Client: The target is a bacterial Knr4/Smi1-like domain-containing protein.

Target sequence: MNKESLTEKLLNLVEGRETPESWRSWWDEHETELEALLNRGEFLKLKPCRHGFQWVPVFGSQKGAIAILEKSGTAFEASNLYQERYLAELDAFCKEQERVQREKQAKFKADNPEMFRRYPKFSKALAKVLDTSDEIKPAATEEQIGNQESVLDFTLPSQVREFFLLTAGINVSTGVILTLSGMFDLTIHGERYCVLGEFWKEADGDQLLLRPGEDTIWYYAHEQDKVKRLCNDMTELLEKKLARYLNEQ

Starting nanobody, numbered sequentially along the chain: QWQLVESGGGLVQAGGSLRLSCTASGFFRFFRGMAWYRQTAGNEREWVAFISRGGRKKYAKSVKGRFTISRDNAKNTVYLQMNSLKPEDTAVYYCATVFRRTRYGLEPLYWGQGTPVTVSS

This is the structural model for those sequences.
Amino acid sequence: MNKESLTEKLLNLVEGRETPESWRSWWDEHETELEALLNRGEFLKLKPCRHGFQWVPVFGSQKGAIAILEKSGTAFEASNLYQERYLAELDAFCKEQERVQREKQAKFKADNPEMFRRYPKFSKALAKVLDTSDEIKPAATEEQIGNQESVLDFTLPSQVREFFLLTAGINVSTGVILTLSGMFDLTIHGERYCVLGEFWKEADGDQLLLRPGEDTIWYYAHEQDKVKRLCNDMTELLEKKLARYLNEQ
Amino acid sequence: QWQLVESGGGLVQAGGSLRLSCTASGFFRFFRGMAWYRQTAGNEREWVAFISRGGRKKYAKSVKGRFTISRDNAKNTVYLQMNSLKPEDTAVYYCATVFRRTRYGLEPLYWGQGTPVTVSS
């Protein structure tokens, strides 16, 4: 590939004559050669990204191609096609996600009256932040809880058991994860804990811990490698600590 | 129509300060928050700072203690106050909407056009 054929291809891209598929196919065929021909900044800006939206990679590559053509003094008339298609795709995606989010929030309220009665502050805070990527599982059975206690060799505090009898778990992408199946054993500084879940109070991935025979909820600040007492029991965790955290999200 | 408009970039001497702004329109409440990224010539974009819808803040290690992210909800504007600037902070700064946040990082959905920042020695 020479400079003239590269310039012609970049003009086709910039002026809207490439499809997302034709551009990706051409890039994949010529990637090694382009890496040698372009400086690293040009190469990275031109490289089509991996993305779930059809028009994002070609729109991004178009901007990179414009920069190259401008530097070489090549005249072009940039097409708005890629931007228009991308923004239409983005708008449709966001409208659908908002619709699904509202349905999920309404369904959570409709399906979980006992959780709202038992943990009103937590449930109200959760309902406000619940989005399309978050998960709330149906109630666990006594058998499921017993099986997990056997696997862990750990008896759950009664309030933790009561929570799982309302839901087998929640996974909120902003940093609250409480799932029965996700519990595991962990030794920290020679002491045995059962990991109840995650609570990103101080840092992403920080954990909630239980000790055998205790109702107390402990907090592992993993960046400090430090176990701290967090609160007295599951009810305080939900109604005070997590509710406050979720309202800040 | 979706828009993210960055402003406040420019030339500044090492040790100086700049305040970047990002004004957003669109389905803002739907997302997890807003983030700042930066890109130097020849490199991929790197995350700089994040602010959640509720105001929780996070920073990259390289800028913690020097940069502050903040938000004015009435103006749909996110700010990046950059203090004690160093030549290595020279980059094009982008704001982005964040669709999802995981333990492994942020998933941006929509980007602004960027505002260049040059820090001279």

Consultant: Every structure and outcome here is a prediction from a modelled interface, not a measurement.

Client: What does R101D do in the binder's CDR3?

Consultant: R101 rests against target W200 and forms a salt bridge with target D204. The mutant scores below the starting design, which remains our template. The aspartate only grazes target S173 and T174. Binder R29 gains a salt bridge to target E98, but binder R56 loses its bonds to target K201 and E248. A short acid probably suits the neighborhood of D204 poorly.

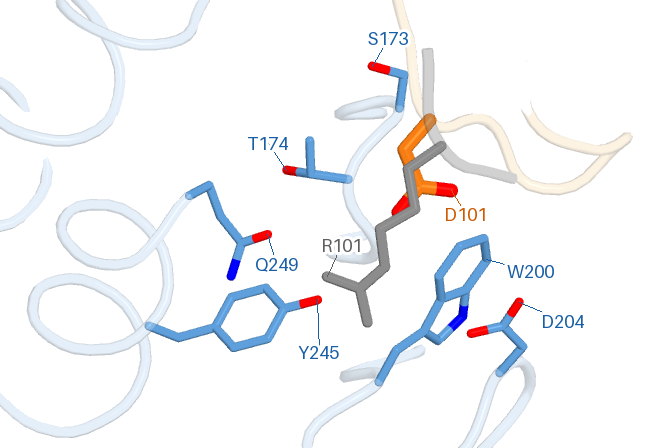
R101D, with the old side chain gray, the new one orange, and target residues including W200 and D204 blue. Dashes in these pictures mark polar contacts in a single prediction; only those that persist from model to model count as bonds in the text.

Client: And R100S next door?

Consultant: Binder R100 only brushes target S133. Predicted affinity decreases sharply, and the mutant has no reliable placement on the target. That light contact does not explain the loss; the arginine may support the loop's shape or offset the site's negative charge.

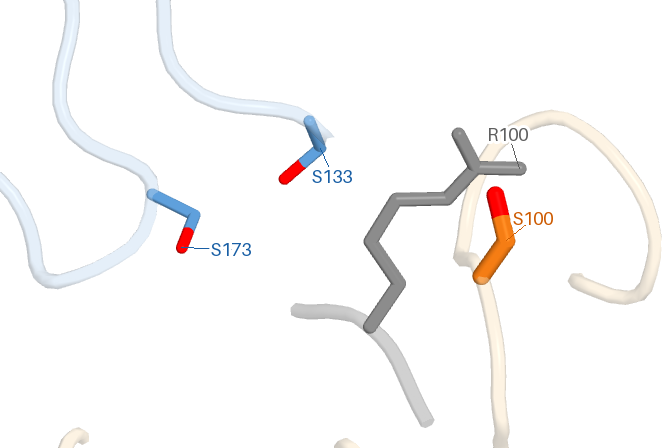
R100S near target S133 and S173.

Client: What about L109V, further along CDR3?

Consultant: L109 sits against a hydrophobic patch of target F53, L90 and F93. The replacement is predicted to be harmful. Valine makes a backbone hydrogen bond to target Y86 and keeps L90, but seems too short to reach the phenylalanines.

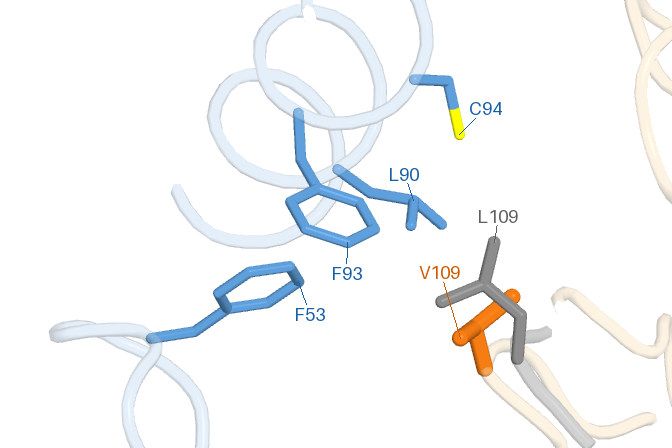
L109V beside target F53, L90 and F93.

Client: How does S52H fare in CDR2?

Consultant: S52 lies in light contact with target E248 and Q249, at the end of that chain. Histidine is computed to be strongly unfavorable. No dependable binding geometry emerges, perhaps because the ring needs more room than this position offers.

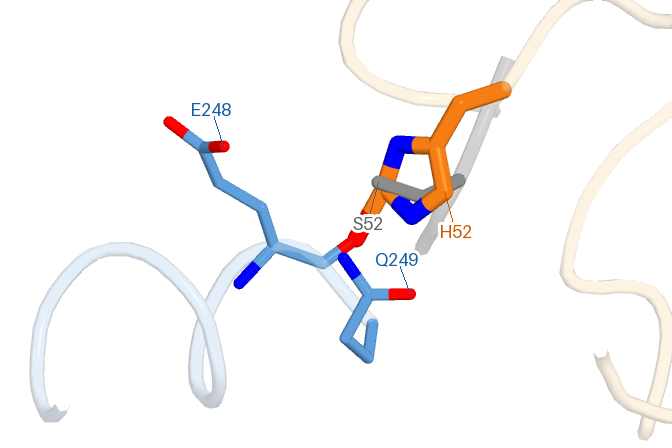
S52H beside target E248 and Q249.

Client: Suppose F27K, K58Y and L109V come together?

Consultant: F27 in CDR1 touches target E98, K58 in CDR2 pairs with target D204, and L109 covers the hydrophobic patch. The combination is predicted to be neutral, so the template stays. K27 has no lasting contact, Y58 hydrogen-bonds to target Q249, and V109 again loses the phenylalanines. Binder R29 gains a salt bridge to target E98. Since L109V alone is unfavorable, the other replacements together appear to compensate.

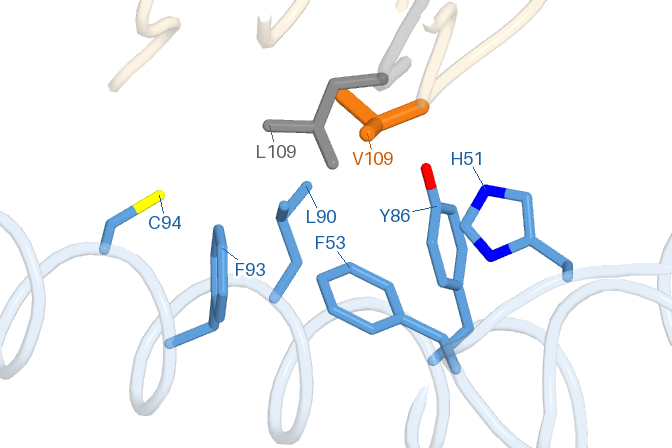
L109V with target F53, Y86, L90 and F93.

Client: What happens with T102M and R103N in CDR3?

Consultant: T102 skims target S173, W200 and D204, while R103 lies against W200 and forms a salt bridge with target E198. This mutant scores far below the template and cannot be placed with confidence. Losing the charge pair is a plausible cause, though the bulkier methionine could also contribute.

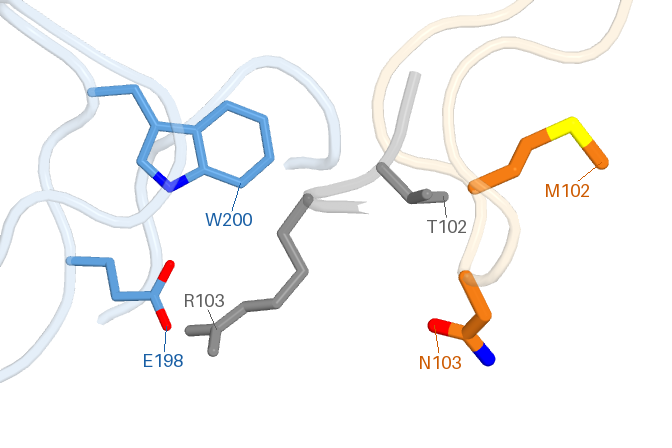
R103N and T102M laid onto the template's pose, with target E198 and W200.

Client: And S52G with R101S?

Consultant: S52 grazes target E248 and Q249, and R101 engages target W200 and D204. Predicted affinity decreases. G52 holds no steady contact, S101 only brushes target S173 and T174, and the shifts elsewhere match those of R101D. That resemblance suggests the missing arginine matters, whether its substitute is acidic or neutral, although S52G may share the cost.

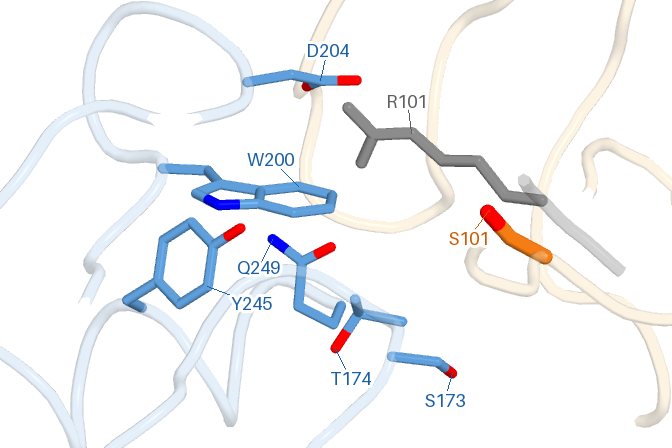
R101S among target S173, T174, W200 and D204.

Client: How about R56S with R100N?

Consultant: R56 in CDR2 lies against target Y245, forms a salt bridge with E248 and hydrogen-bonds to the K201 backbone. R100 just reaches target S133. The pair is predicted to be highly deleterious, leaving no trustworthy pose. Serine probably cannot span R56's contacts, but R100S has already shown that losing the other arginine could be enough.

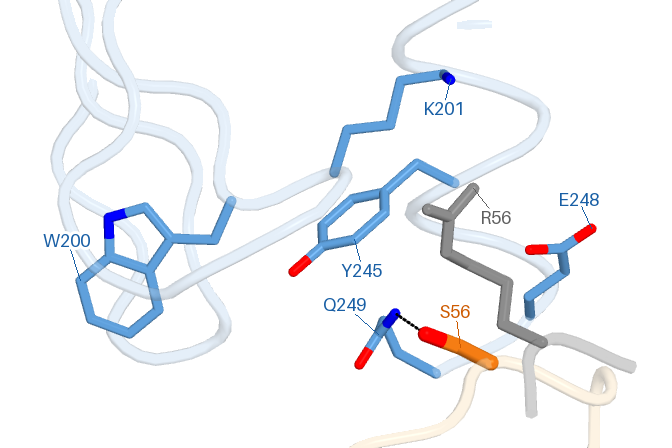
R56S with target K201, Y245 and E248.

Client: What do R56Y, R103V and L109Y do together?

Consultant: The two arginines pair with target E248 and E198, respectively, and L109 meets target F53, L90 and F93. The mutant scores far below the template, with its placement uncertain. Removing both positive charges from an acidic surface is a likely cost, and tyrosine may crowd the hydrophobic patch, but these effects cannot be separated.

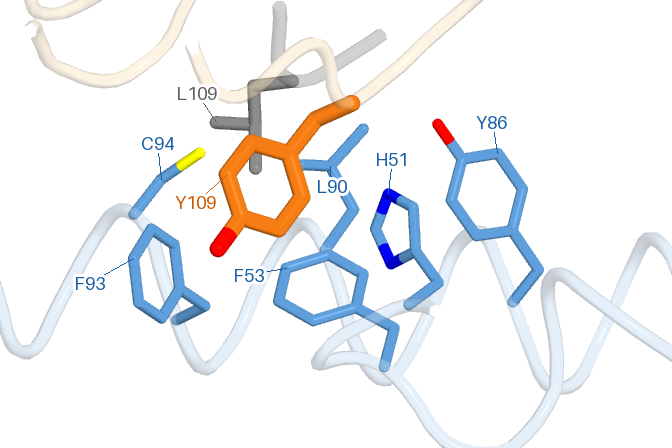
L109Y beside target F53, Y86, L90 and F93.

Client: What about F30I in CDR1?

Consultant: F30 lies along a target helix, on Q97, E98 and Q101. Predicted affinity increases, and this mutant becomes the template. I30 keeps Q97 and E98 and exchanges Q101 for target C94, while the backbone of binder R29 gains a hydrogen bond to E98. The smaller, branched side chain may let the loop fit the helix more closely.

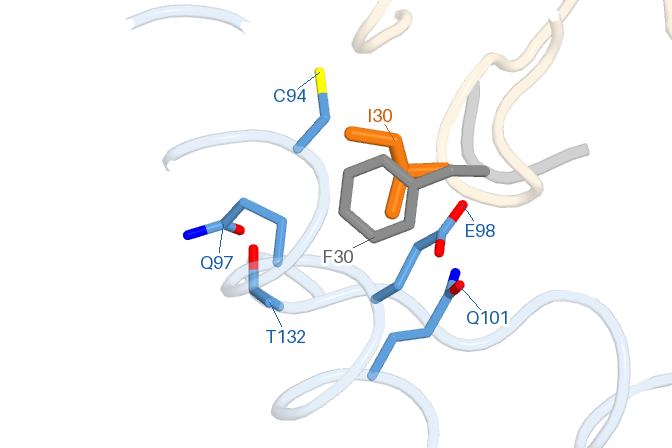
F30I against target C94, Q97, E98 and Q101.

Client: And F28S, R29S and K58R on that template?

Consultant: F28 touches target C94 and E98, R29 bonds to E98 through its backbone, and K58 pairs with target D204. The set is predicted to be beneficial, and all three join the template. S28 keeps C94 and hydrogen-bonds to E98, while S29 bonds to target Q101. R58 retains the salt bridge and adds a hydrogen bond to the target's W200 backbone. In the binder's framework, K64 gains a salt bridge to target E223, and W2 contacts target L87. The added polar bonds probably help, though no single replacement can take the credit.

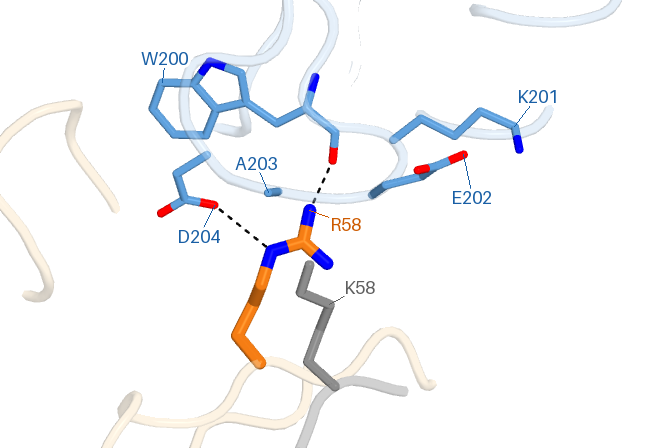
K58R near target W200, A203 and D204.

Client: How do S52T and G105Y fare?

Consultant: S52 now hydrogen-bonds to the backbone of target E248, while G105 in CDR3 has no stable target contact. The pair is computed to be strongly unfavorable. T52 merely grazes E248 and Q249, and Y105 finds no steady partner. CDR3 gains contacts with target H51, I177 and S173, but binder R56 loses its bonds to target K201 and E248, and binder R58 its bond to target W200. Threonine's extra methyl may disturb CDR2, though this mutant does not isolate it.

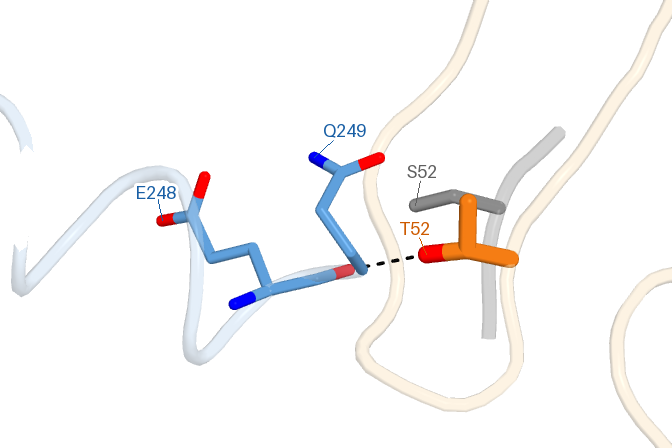
S52T next to target E248 and Q249.

Client: What if S52T comes with I30F and R56G?

Consultant: I30 sits on target C94, Q97 and E98, S52 bonds to target E248, and R56 engages target K201, Y245 and E248. Predicted affinity decreases greatly. F30 returns to its earlier contacts, and G56 scarcely reaches E248. Here T52 keeps the backbone bond and rests against target Q249, so threonine does not always break that bond. Losing the arginine and undoing F30I could account for the drop.

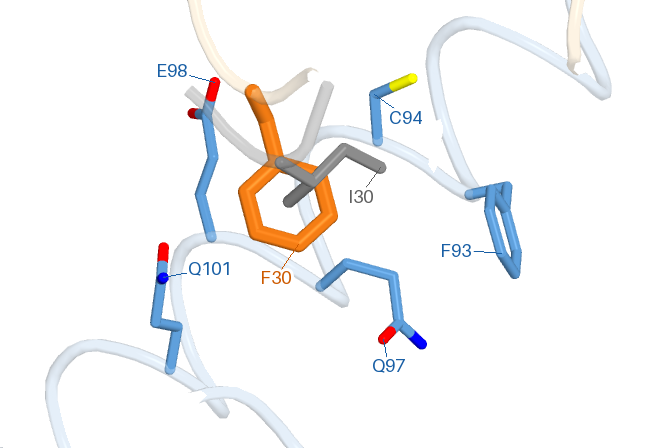
I30F along target C94, Q97, E98 and Q101.

Client: What about F99W with L106F in CDR3?

Consultant: F99 lies against target F93 and Q97, and L106 has no persistent target contact. The mutant scores above the template and takes its place. W99 touches the same residues, and F106 still lacks a steady partner. The larger indole may cover the helix better, but the contacts do not reveal which replacement helps.

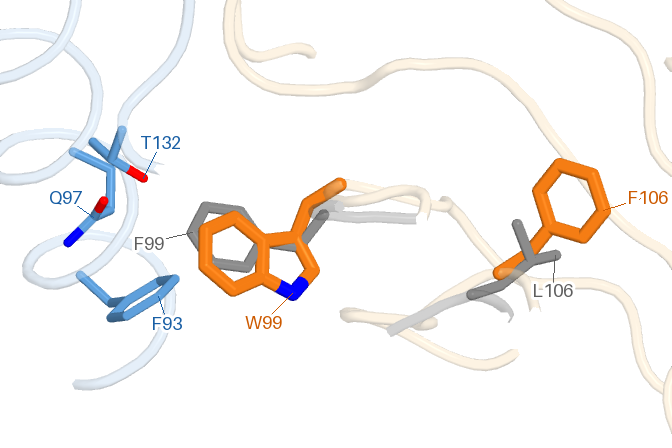
F99W and L106F with target F93, Q97 and T132.

Client: And G105Y by itself?

Consultant: G105 still makes no regular contact with the target. The replacement is predicted to be helpful and is kept. Tyrosine makes none either, but binder R58 gains contact with target A203, and binder R103 with target D204 and G205. Replacing a flexible glycine may steady the loop. This also casts suspicion on S52T in their earlier pairing, although the template has since changed.

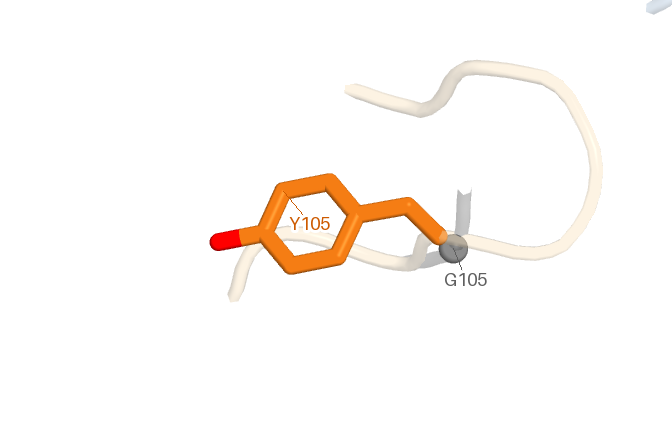
G105Y, with no target residue close enough to be drawn.

Client: Which design comes out best overall?

Consultant: The one carrying F28S, R29S, F30I, K58R, F99W, G105Y and L106F. It scores far above the start, with a confidently predicted interface.

Its sequence: QWQLVESGGGLVQAGGSLRLSCTASGFSSIFRGMAWYRQTAGNEREWVAFISRGGRKRYAKSVKGRFTISRDNAKNTVYLQMNSLKPEDTAVYYCATVWRRTRYYFEPLYWGQGTPVTVSS

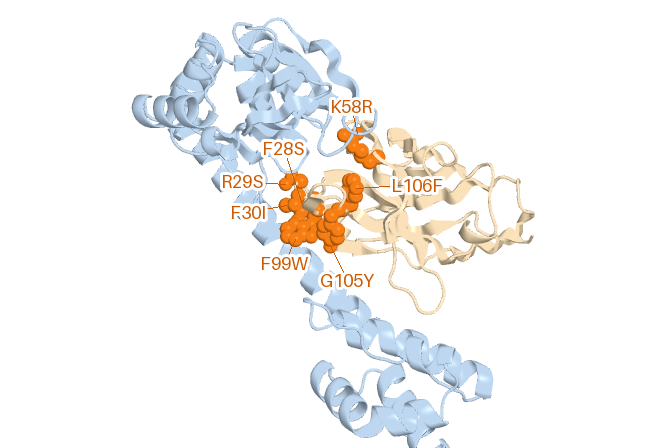
The final complex, with the target pale blue, the binder pale orange and the side chains that differ from the start as orange spheres.

Client: So what does this target want from a binder?

Consultant: The predictions favor long, positively charged side chains facing its acidic residues. Binder R32 pairs with target D131 and D134, R56 with E248, R58 and R101 with D204, and R103 with E198. R101 and R103 also lie against target W200.

On the target's helical face, from Y86 to Q101, they favor hydrophobic cover from binder W2, I30, F31, W99, L109 and Y110, with small polar residues at 28 and 29 alongside. Fit appears to matter more than bulk: isoleucine scores above phenylalanine at 30, and leucine above valine at 109. Tyrosine at 105 seems to help indirectly.

They argue against enlarging binder S52 or removing R100 or R101, even though R100 hardly touches the target. R56 and R103 also look worth keeping, though their loss is only seen alongside other replacements.